A lysine on a helix, among exposed leucines and near a loop bearing an aspartate, marks this site on a DUF2087 domain-containing protein from Spirochaetota. The binder is an antibody Fv. All structures and binding effects here come from computer modelling, not measurement.

Target: MTFMENVENLKTIVNSDGIIIRWPKKKEEKRAVLEYLITKFEKGCKYSELEVNLIIKKWHSFGDHSLLRRELYDAFLMDRSPDCSEYWVHETE

Starting antibody: VH: QVQLVQSGAEVKKPGASVKVSCKASGYTFDDHAIHWVRQAPGQGLEWMGTIYLTRGEANYAQKFQGRVSMTRDTSTSTVYMELSSLRYEDTAVYYCARDGGYDDSGNYLSSTGALAYWGQGTLVTVSS VL: QSVLTQPASVSGSPGQSITISCTGTSSDVLIFDFVSWYQQHPGKAPKLMIYEVSKRPSGVSSRFSGSKSGNTASLTISGLQAEDEADYYCFSDLVNDEYVFGGGTKLTVL

Structure prediction before any mutation:
């Protein structure tokens, strides 16, 4: 699913400033939010947990970056080292 | 308009517990975390913890681990802070405050750390 | 002691400018993008004056401004007025999803 297709699913969840304003209940909407959020990270870069949290804090308004960080990992959009010292955008074919 | 209304003052004996309520209105309850902050007489503000309302999970200041519990009741838009094993030094005004989000005029404040809306405070007095 | 250090007191005369500092003393406070400032008059709940370092919420006078440099955030009040006499607190997130207030600064207007 492309970013443009996900924007149609998101128009009541991501405002005109690009801020995620709520965590939706529907699974498809959750996926679309996460696919939007992962675009804020650079592929090929390693991030500390602190750096991941900082980026997530800039792009949502409901104050739960820990939820969003976990959801990115669980959705296979972001990988992490076993000790959670490093995070990176999941790379697949 | 956003409003946080807290339960009334309480007098407790050492060793007891107290449970303070904070009823939220004027916004979507699940869209904001709630902080609990206390202030002992003549002292500064002290952060106690944050409850994240989407999932009802809380993160507590290390000082209060094991003595504090923060919960929510989504059906009444109310959060609770319970502090157990009370001591004289727990005498304080206890505040709830909404984290971040948007103000009443629709202006974006922040995702975190912008406590624009506070409850009126609840005085808890611990005395024998 | 708080990991955010503020001076215990500052003073100024009406019409002058003053600055209140808030310095992080631990690696836990390296995230200074989300520093906020609160004014508290006696017997009142705190009022948000500055968020995200330098942004003012609606209804806060432009006499209040915020900045940061390195591990120090600053609140500047220009054109001091008698009603500015209050306690001021900085507030920041920490690396472990905790939060902390600075110890507070009593501003006296002489």
């Amino acid at each position: 699913m492309t970013f443009m297709e996900n924007v149609e699913n998101l128009k009541t969840i991501v405002n005109s400033d690009g801020i995620i304003i709520r965590w939706p209940k529907k699974k498809e909407e959750k996926r679309a939010v996460l696919e939007y959020l992962i675009t804020k990270f650079e592929k090929g870069c390693k991030y500390s947990e602190l750096e991941v949290n900082l980026i997530i804090k800039k792009w949502h308004s409901f104050g739960d970056h820990s939820l969003l960080r976990r959801e990115l990992y669980d959705a296979f959009l972001m990988d992490r080292s076993p000790d959670c010292s490093e995070y990176w955008v999941h790379e697949t074919e | 308009q956003v409003q946080l209304v807290q339960s009334g003052a309480e007098v407790k004996k050492p060793g007891a517990s107290v449970k303070v309520s904070c009823k939220a209105s004027g916004y979507t309850f699940d869209d904001h975390a709630i902080h609990w902050v206390r202030q002992a007489p003549g002292q500064g503000l002290e952060w106690m913890g944050t409850i994240y309302l989407t999932r009802g999970e809380a993160n507590y200041a290390q000082k209060f681990q094991g003595r504090v519990s923060m919960t929510r009741d989504t059906s009444t838009s109310t959060v609770y802070m319970e502090l157990s094993s009370l001591r004289y030094e727990d005498t304080a005004v206890y505040y709830c405050a909404r984290d971040g989000g948007y103000d009443d005029s629709g202006n974006y404040l922040s995702s975190t750390g912008a406590l624009a809306y506070w409850g009126q405070g609840t005085l808890v007095t611990v005395s024998s | 002691q708080s990991v955010l250090t503020q001076p215990a007191s500052v003073s100024g005369s009406p019409g002058q400018s003053i600055t209140i500092s808030c310095t992080g003393t631990s690696s836990d406070v390296l995230i200074f993008d989300f520093v906020s400032w609160y004014q508290q008059h006696p017997g009142k709940a705190p009022k948000l004056m500055i968020y995200e370092v330098s942004k003012r919420p609606s209804g806060v006078s432009s006499r209040f401004s915020g900045s940061k440099s390195g591990n120090t955030a600053s609140l500047t009040i220009s054109g001091l007025q008698a009603e500015d006499e209050a306690d001021y607190y900085c507030f920041s997130d920490l690396v472990n999803d905790e939060y902390v207030f600075g110890g507070g600064t009593k501003l006296t207007v002489l």

HC and LC mark the antibody's heavy and light chains, each numbered sequentially, and unmarked residues are the target's. Each candidate is made from and compared with the baseline, the leading design at that point.

What does HC H32D + HC S111P do to the starting antibody?

Prediction: The pair is predicted to impair binding. HC Asp32 loses the histidine's faint contact with Phe62. HC Ser111 hydrogen-bonds to the backbones of Lys57 and Gly63, whereas proline, lacking both hydroxyl and backbone NH, only rests against Ser61. The pose shifts, and either substitution could be responsible.

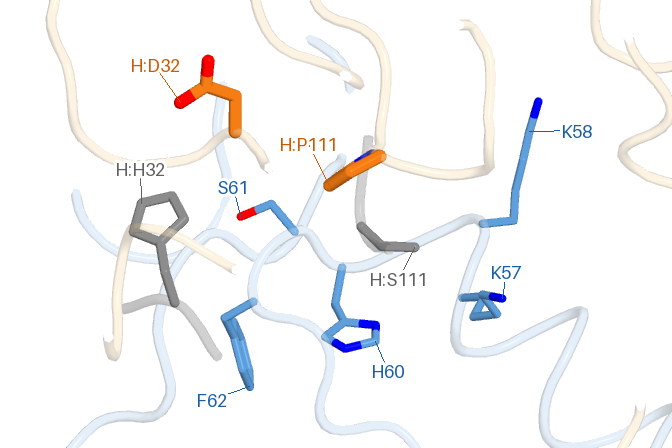
HC H32D + HC S111P near Lys57, Ser61 and Phe62, with old side chains gray, new ones orange and target residues blue. Only one of the repeated predictions is pictured each time, with dashes for its possible hydrogen bonds; only those that persist from model to model count as bonds in the text.

How does HC Y102R fare?

Prediction: This candidate is less likely to bind, by the model. The tyrosine in CDR-H3 hydrogen-bonds to Asn15, while the more flexible arginine finds no lasting partner, which probably explains the cost.

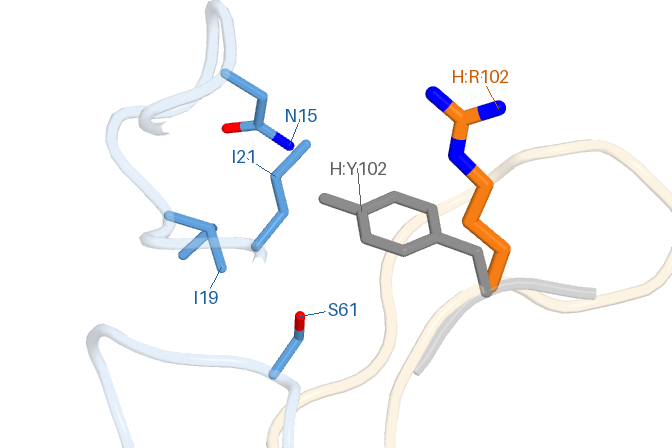
HC Y102R with Asn15, Ile19 and Ile21.

What about LC D33E + LC D97S?

Prediction: Modelled binding is essentially unchanged, so the baseline stays. In CDR-L1, glutamate loses the aspartate's contact with Leu54. In CDR-L3, serine keeps a hydrogen bond to His65 but drops the one to Ser66.

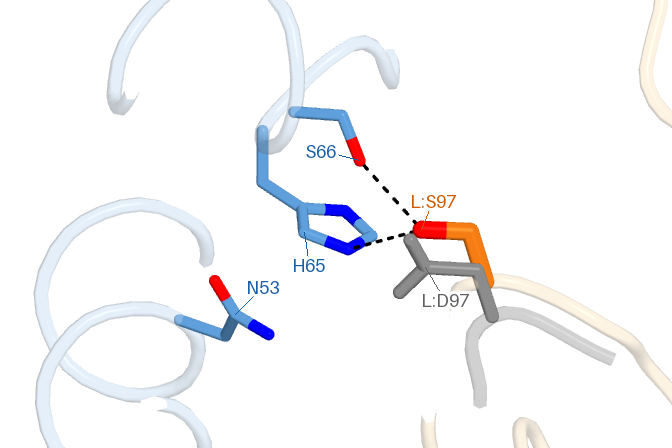
LC D97S beside His65 and Ser66.

What follows from HC R55Y + HC Y108V?

Prediction: The candidate is less likely to bind, by the model, and its placement is too uncertain to read new contacts. Tyrosine cannot reproduce HC Arg55's salt bridge with Asp64. Valine lacks the reach and hydroxyl of HC Tyr108, which lies against Ile19 and Ser61 and hydrogen-bonds to the His60 backbone. Either loss might matter.

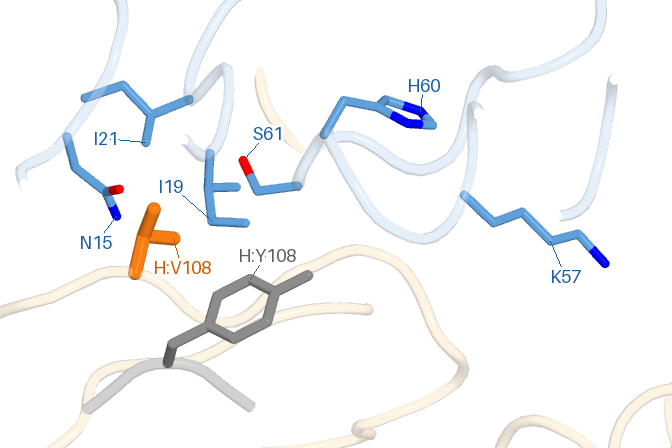
HC Y108V with Ile19, His60 and Ser61.

How does HC Y52K compare?

Prediction: It is predicted to improve binding and becomes the baseline. The tyrosine in CDR-H2 simply lies against Gly63 and Asp64. Lysine keeps both contacts and adds a salt bridge with Asp64. That pairing seems to outweigh the like charge of HC Glu57, now near Asp64, and a few lost contacts, including LC Asp97's bond to Ser66.

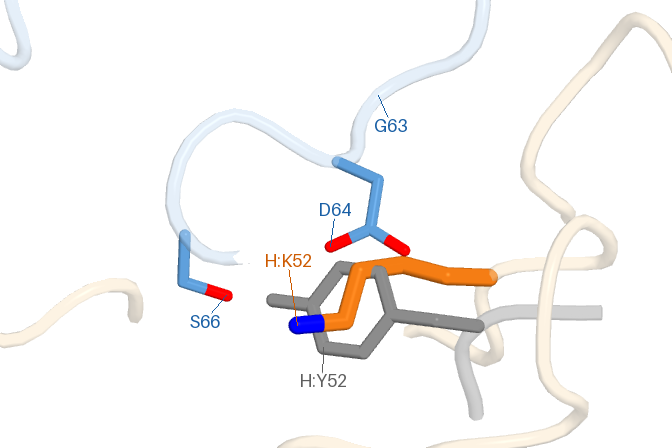
HC Y52K beside Gly63, Asp64 and Ser66.

What does LC D97S do alone?

Prediction: On this baseline it is predicted to impair binding. Aspartate and serine both hydrogen-bond to His65, so the contacts offer no explanation. The earlier neutral pair had a different baseline and a second substitution.

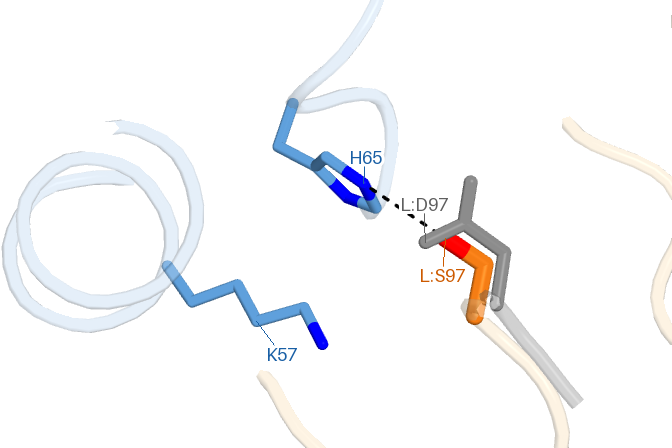
LC D97S near Lys57 and His65.

What is the effect of HC D31S?

Prediction: The candidate is much less likely to bind, by the model. The aspartate in CDR-H1 sits against Arg22, while serine merely grazes Ile21, Ser61 and Phe62. HC Lys52 also loses its salt bridge with Asp64, suggesting that an acid beside Arg22 helps seat the neighbouring loop.

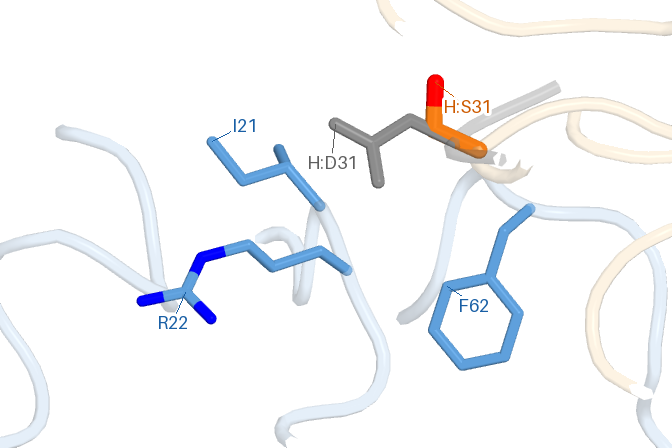
HC D31S with Ile21, Arg22 and Phe62.

And HC D31K, at the same position?

Prediction: This is predicted to impair binding severely, even though HC Lys52 gains a hydrogen bond to Ser66. The new lysine still touches Arg22, but sets positive charge against positive. Together with the serine result, this suggests that the negative charge is what counts here.

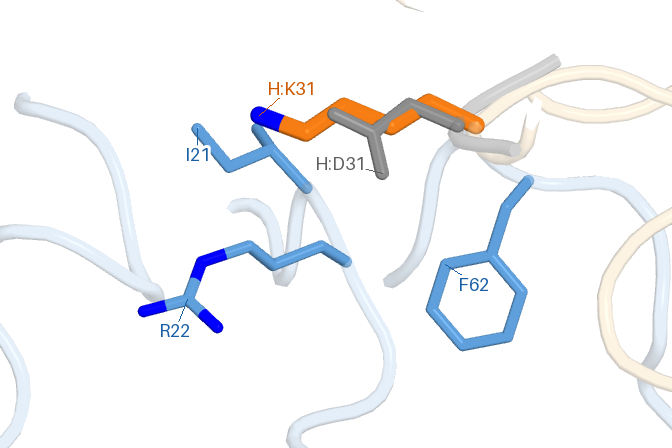
HC D31K with Ile21, Arg22 and Phe62.

Where does HC R55W lead?

Prediction: By the model, it is far less likely to bind. Although close to the like-charged Arg70, the arginine forms a salt bridge with Asp64, hydrogen-bonds to Ser66 and touches Leu67. Tryptophan keeps only the Leu67 contact, and HC Thr54 loses its hold on Phe62 and Asp64. A large ring apparently cannot replace this polar network.

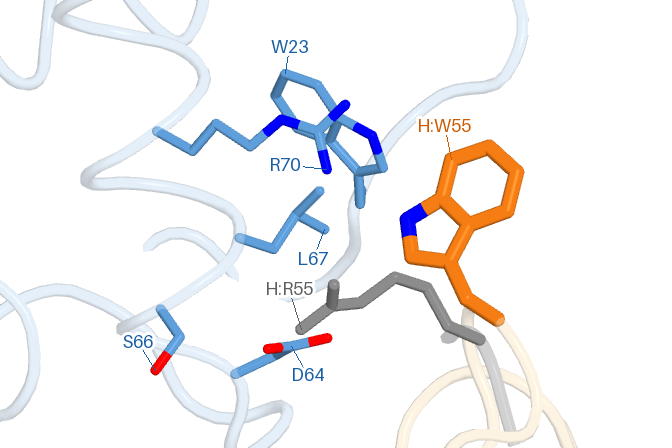
HC R55W among Asp64, Ser66, Leu67 and Arg70.

What comes of LC V95L?

Prediction: The substitution is predicted to improve binding and is carried forward. Valine in CDR-L3 touches Leu50. Leucine instead nestles against Leu54 and Lys57, with a backbone hydrogen bond to Asn53. Its extra reach plausibly fits this helix face better, and HC Lys52 and HC Ser111 also gain hydrogen bonds.

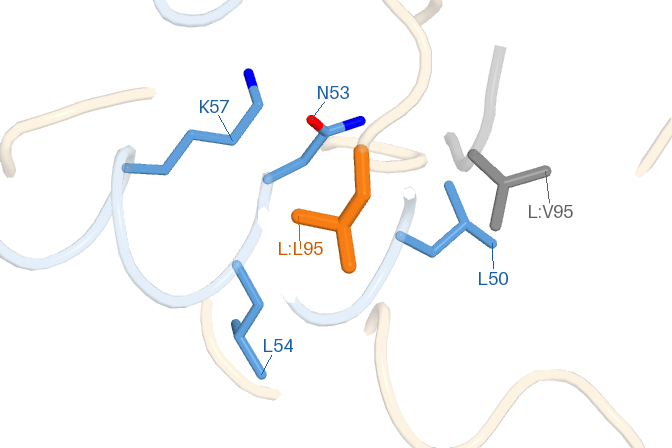
LC V95L with Leu50, Asn53, Leu54 and Lys57.

How does LC D93Y fare?

Prediction: A large drop in binding is predicted. Both residues touch Lys57, but only aspartate can form the salt bridge. Fresh nonpolar contacts elsewhere with Leu50 and Leu54 do not compensate, so Lys57 appears to need a counter-charge.

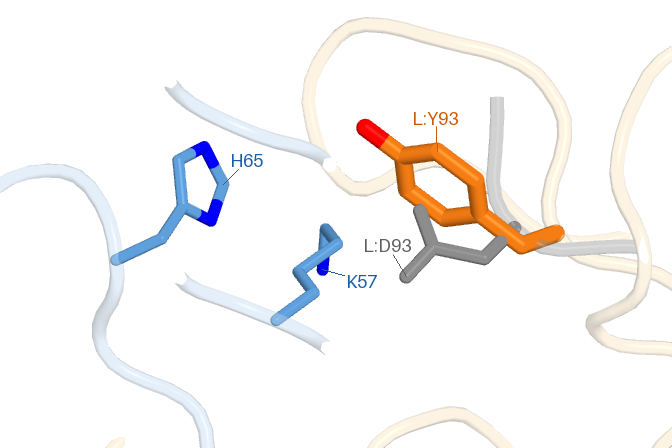
LC D93Y near Lys57 and His65.

What happens with HC T54Y + LC L30Y?

Prediction: Together they make the antibody less likely to bind, by the model. HC Tyr54 reaches Trp23 and Leu67, giving up threonine's contact with Phe62 and hydrogen bond to Asp64. LC Tyr30 turns faint contacts with Glu51 and Leu54 into firm ones and hydrogen-bonds to Glu51. The lost Asp64 bond may be the cost, but neither substitution is tested alone.

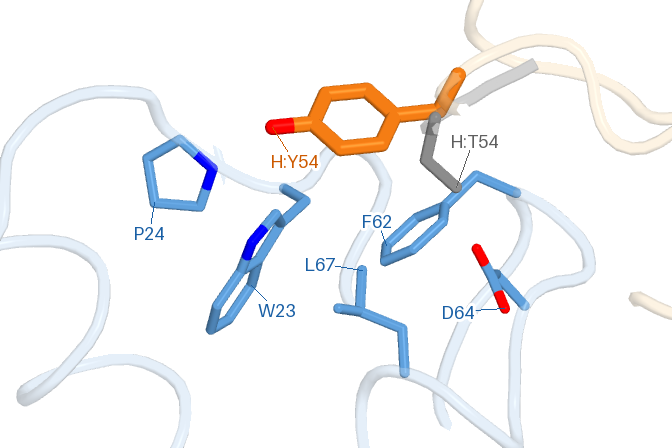
HC T54Y with Trp23, Phe62, Asp64 and Leu67.

What does HC S111L change?

Prediction: It leaves predicted binding about level, and serine stays. The hydrogen bonds to the Lys57 and His60 backbones give way to leucine's packing against Ile19 and Lys58, seemingly an even trade.

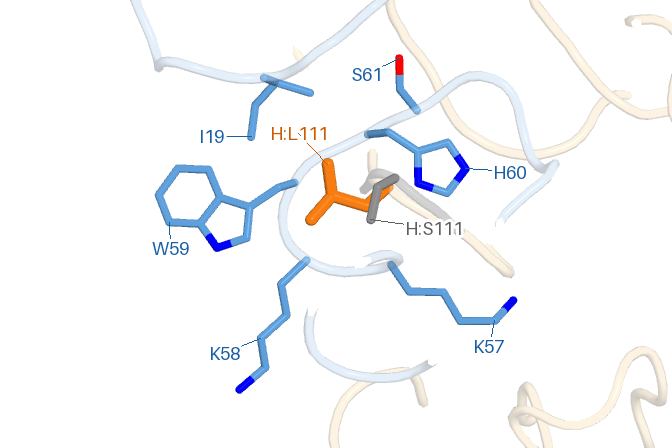
HC S111L among Ile19, Lys57, Lys58 and His60.

What about HC T54A + LC L95W?

Prediction: This candidate is far less likely to bind, by the model. Alanine abandons threonine's contacts with Phe62 and Asp64. Tryptophan, perhaps too bulky for the leucine's place by Leu54 and Lys57, only brushes Glu49. The salt bridges from HC Asp31 and HC Lys52 also vanish, and the damage cannot be assigned to one substitution.

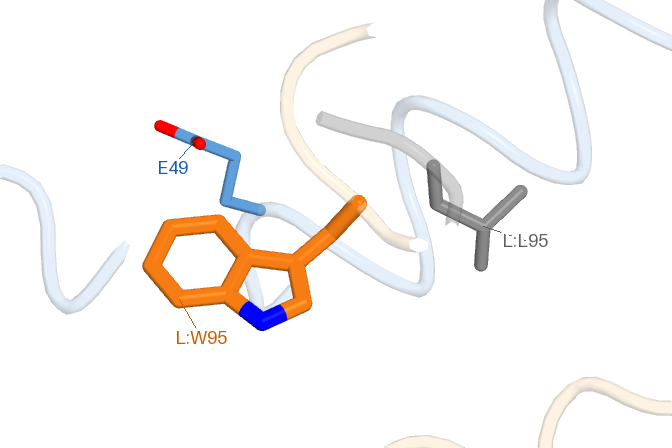
LC L95W near Glu49, with the old binder laid onto the new pose.

How does LC L30M + LC D97Y compare?

Prediction: The pair is predicted to impair binding sharply. Methionine loses the leucine's slight contacts with Glu51 and Leu54. LC Tyr97 lies against His65 and Ser66 and hydrogen-bonds to Arg69, where aspartate only skims His65. However, salt bridges to Arg22 and Lys58 disappear, so the local gain may come at the expense of the wider fit.

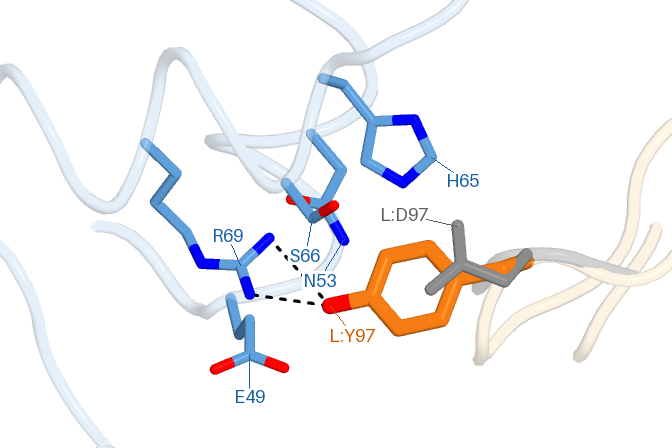
LC D97Y with His65, Ser66 and Arg69.

What is the effect of HC S111T + LC D33Y?

Prediction: The candidate is more likely to bind, by the model, and becomes the baseline. Threonine retains the hydrogen bond to the Lys57 backbone and packs against Ile19, His60 and Ser61, combining features of serine and leucine. LC Tyr33 keeps the Leu54 contact and exchanges a salt bridge with Lys58 for packing along that lysine. HC Tyr102 also gains a hydrogen bond to Asp17. Either substitution, or both, may supply the benefit.

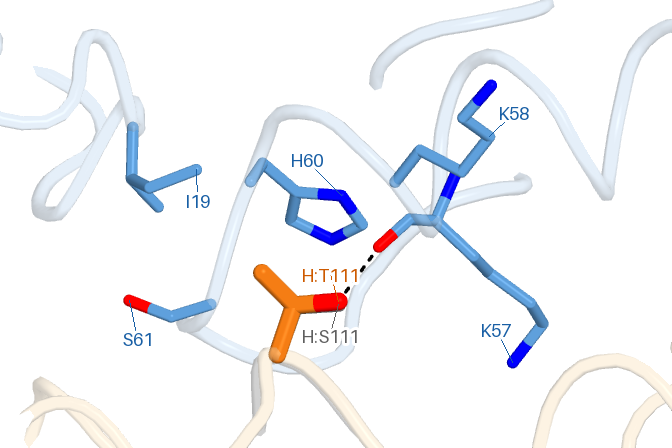
HC S111T among Ile19, Lys57, His60 and Ser61.

This design is the best overall, carrying HC Y52K + HC S111T + LC D33Y + LC V95L. Its interface is modelled with confidence, and it is predicted to bind far better than the starting antibody.

Final antibody: VH: QVQLVQSGAEVKKPGASVKVSCKASGYTFDDHAIHWVRQAPGQGLEWMGTIKLTRGEANYAQKFQGRVSMTRDTSTSTVYMELSSLRYEDTAVYYCARDGGYDDSGNYLSTTGALAYWGQGTLVTVSS VL: QSVLTQPASVSGSPGQSITISCTGTSSDVLIFYFVSWYQQHPGKAPKLMIYEVSKRPSGVSSRFSGSKSGNTASLTISGLQAEDEADYYCFSDLLNDEYVFGGGTKLTVL

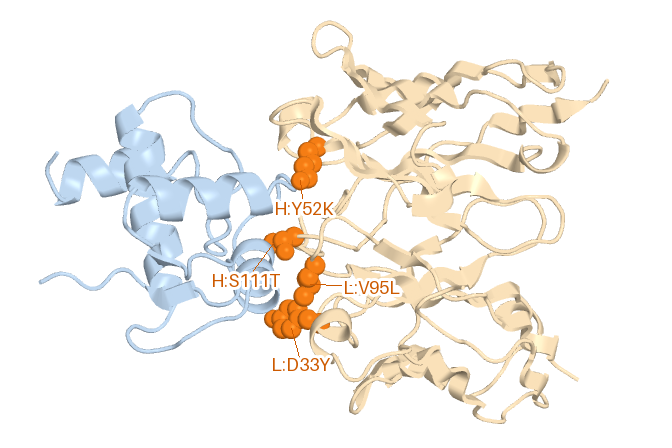
The final complex, with the target pale blue, the binder pale orange and side chains that differ from the start as orange spheres.

What does this target want from a binder?

The predictions favor complementary charges at three places: aspartate at HC 31 for Arg22, lysine at HC 52 and arginine at HC 55 for Asp64, and aspartate at LC 93 for Lys57. They also favor leucine at LC 95 against Leu54 and Lys57, tyrosine at HC 102 for Asn15, and aspartate over serine at LC 97.

With less certainty, because the evidence comes from paired substitutions, they favor threonine at HC 54 to bond with Asp64, threonine at HC 111 to combine hydrogen bonding with packing, and tyrosine at HC 108 and LC 33 to cover Ile19 and Leu54.

They disfavor removing or reversing the charge facing Arg22 and trading the partners of Asp64 or Lys57 for aromatic rings. Proline at HC 111 and tryptophan at LC 95 are also suspect. Added bulk looks useful only where it leaves the three charge pairings intact.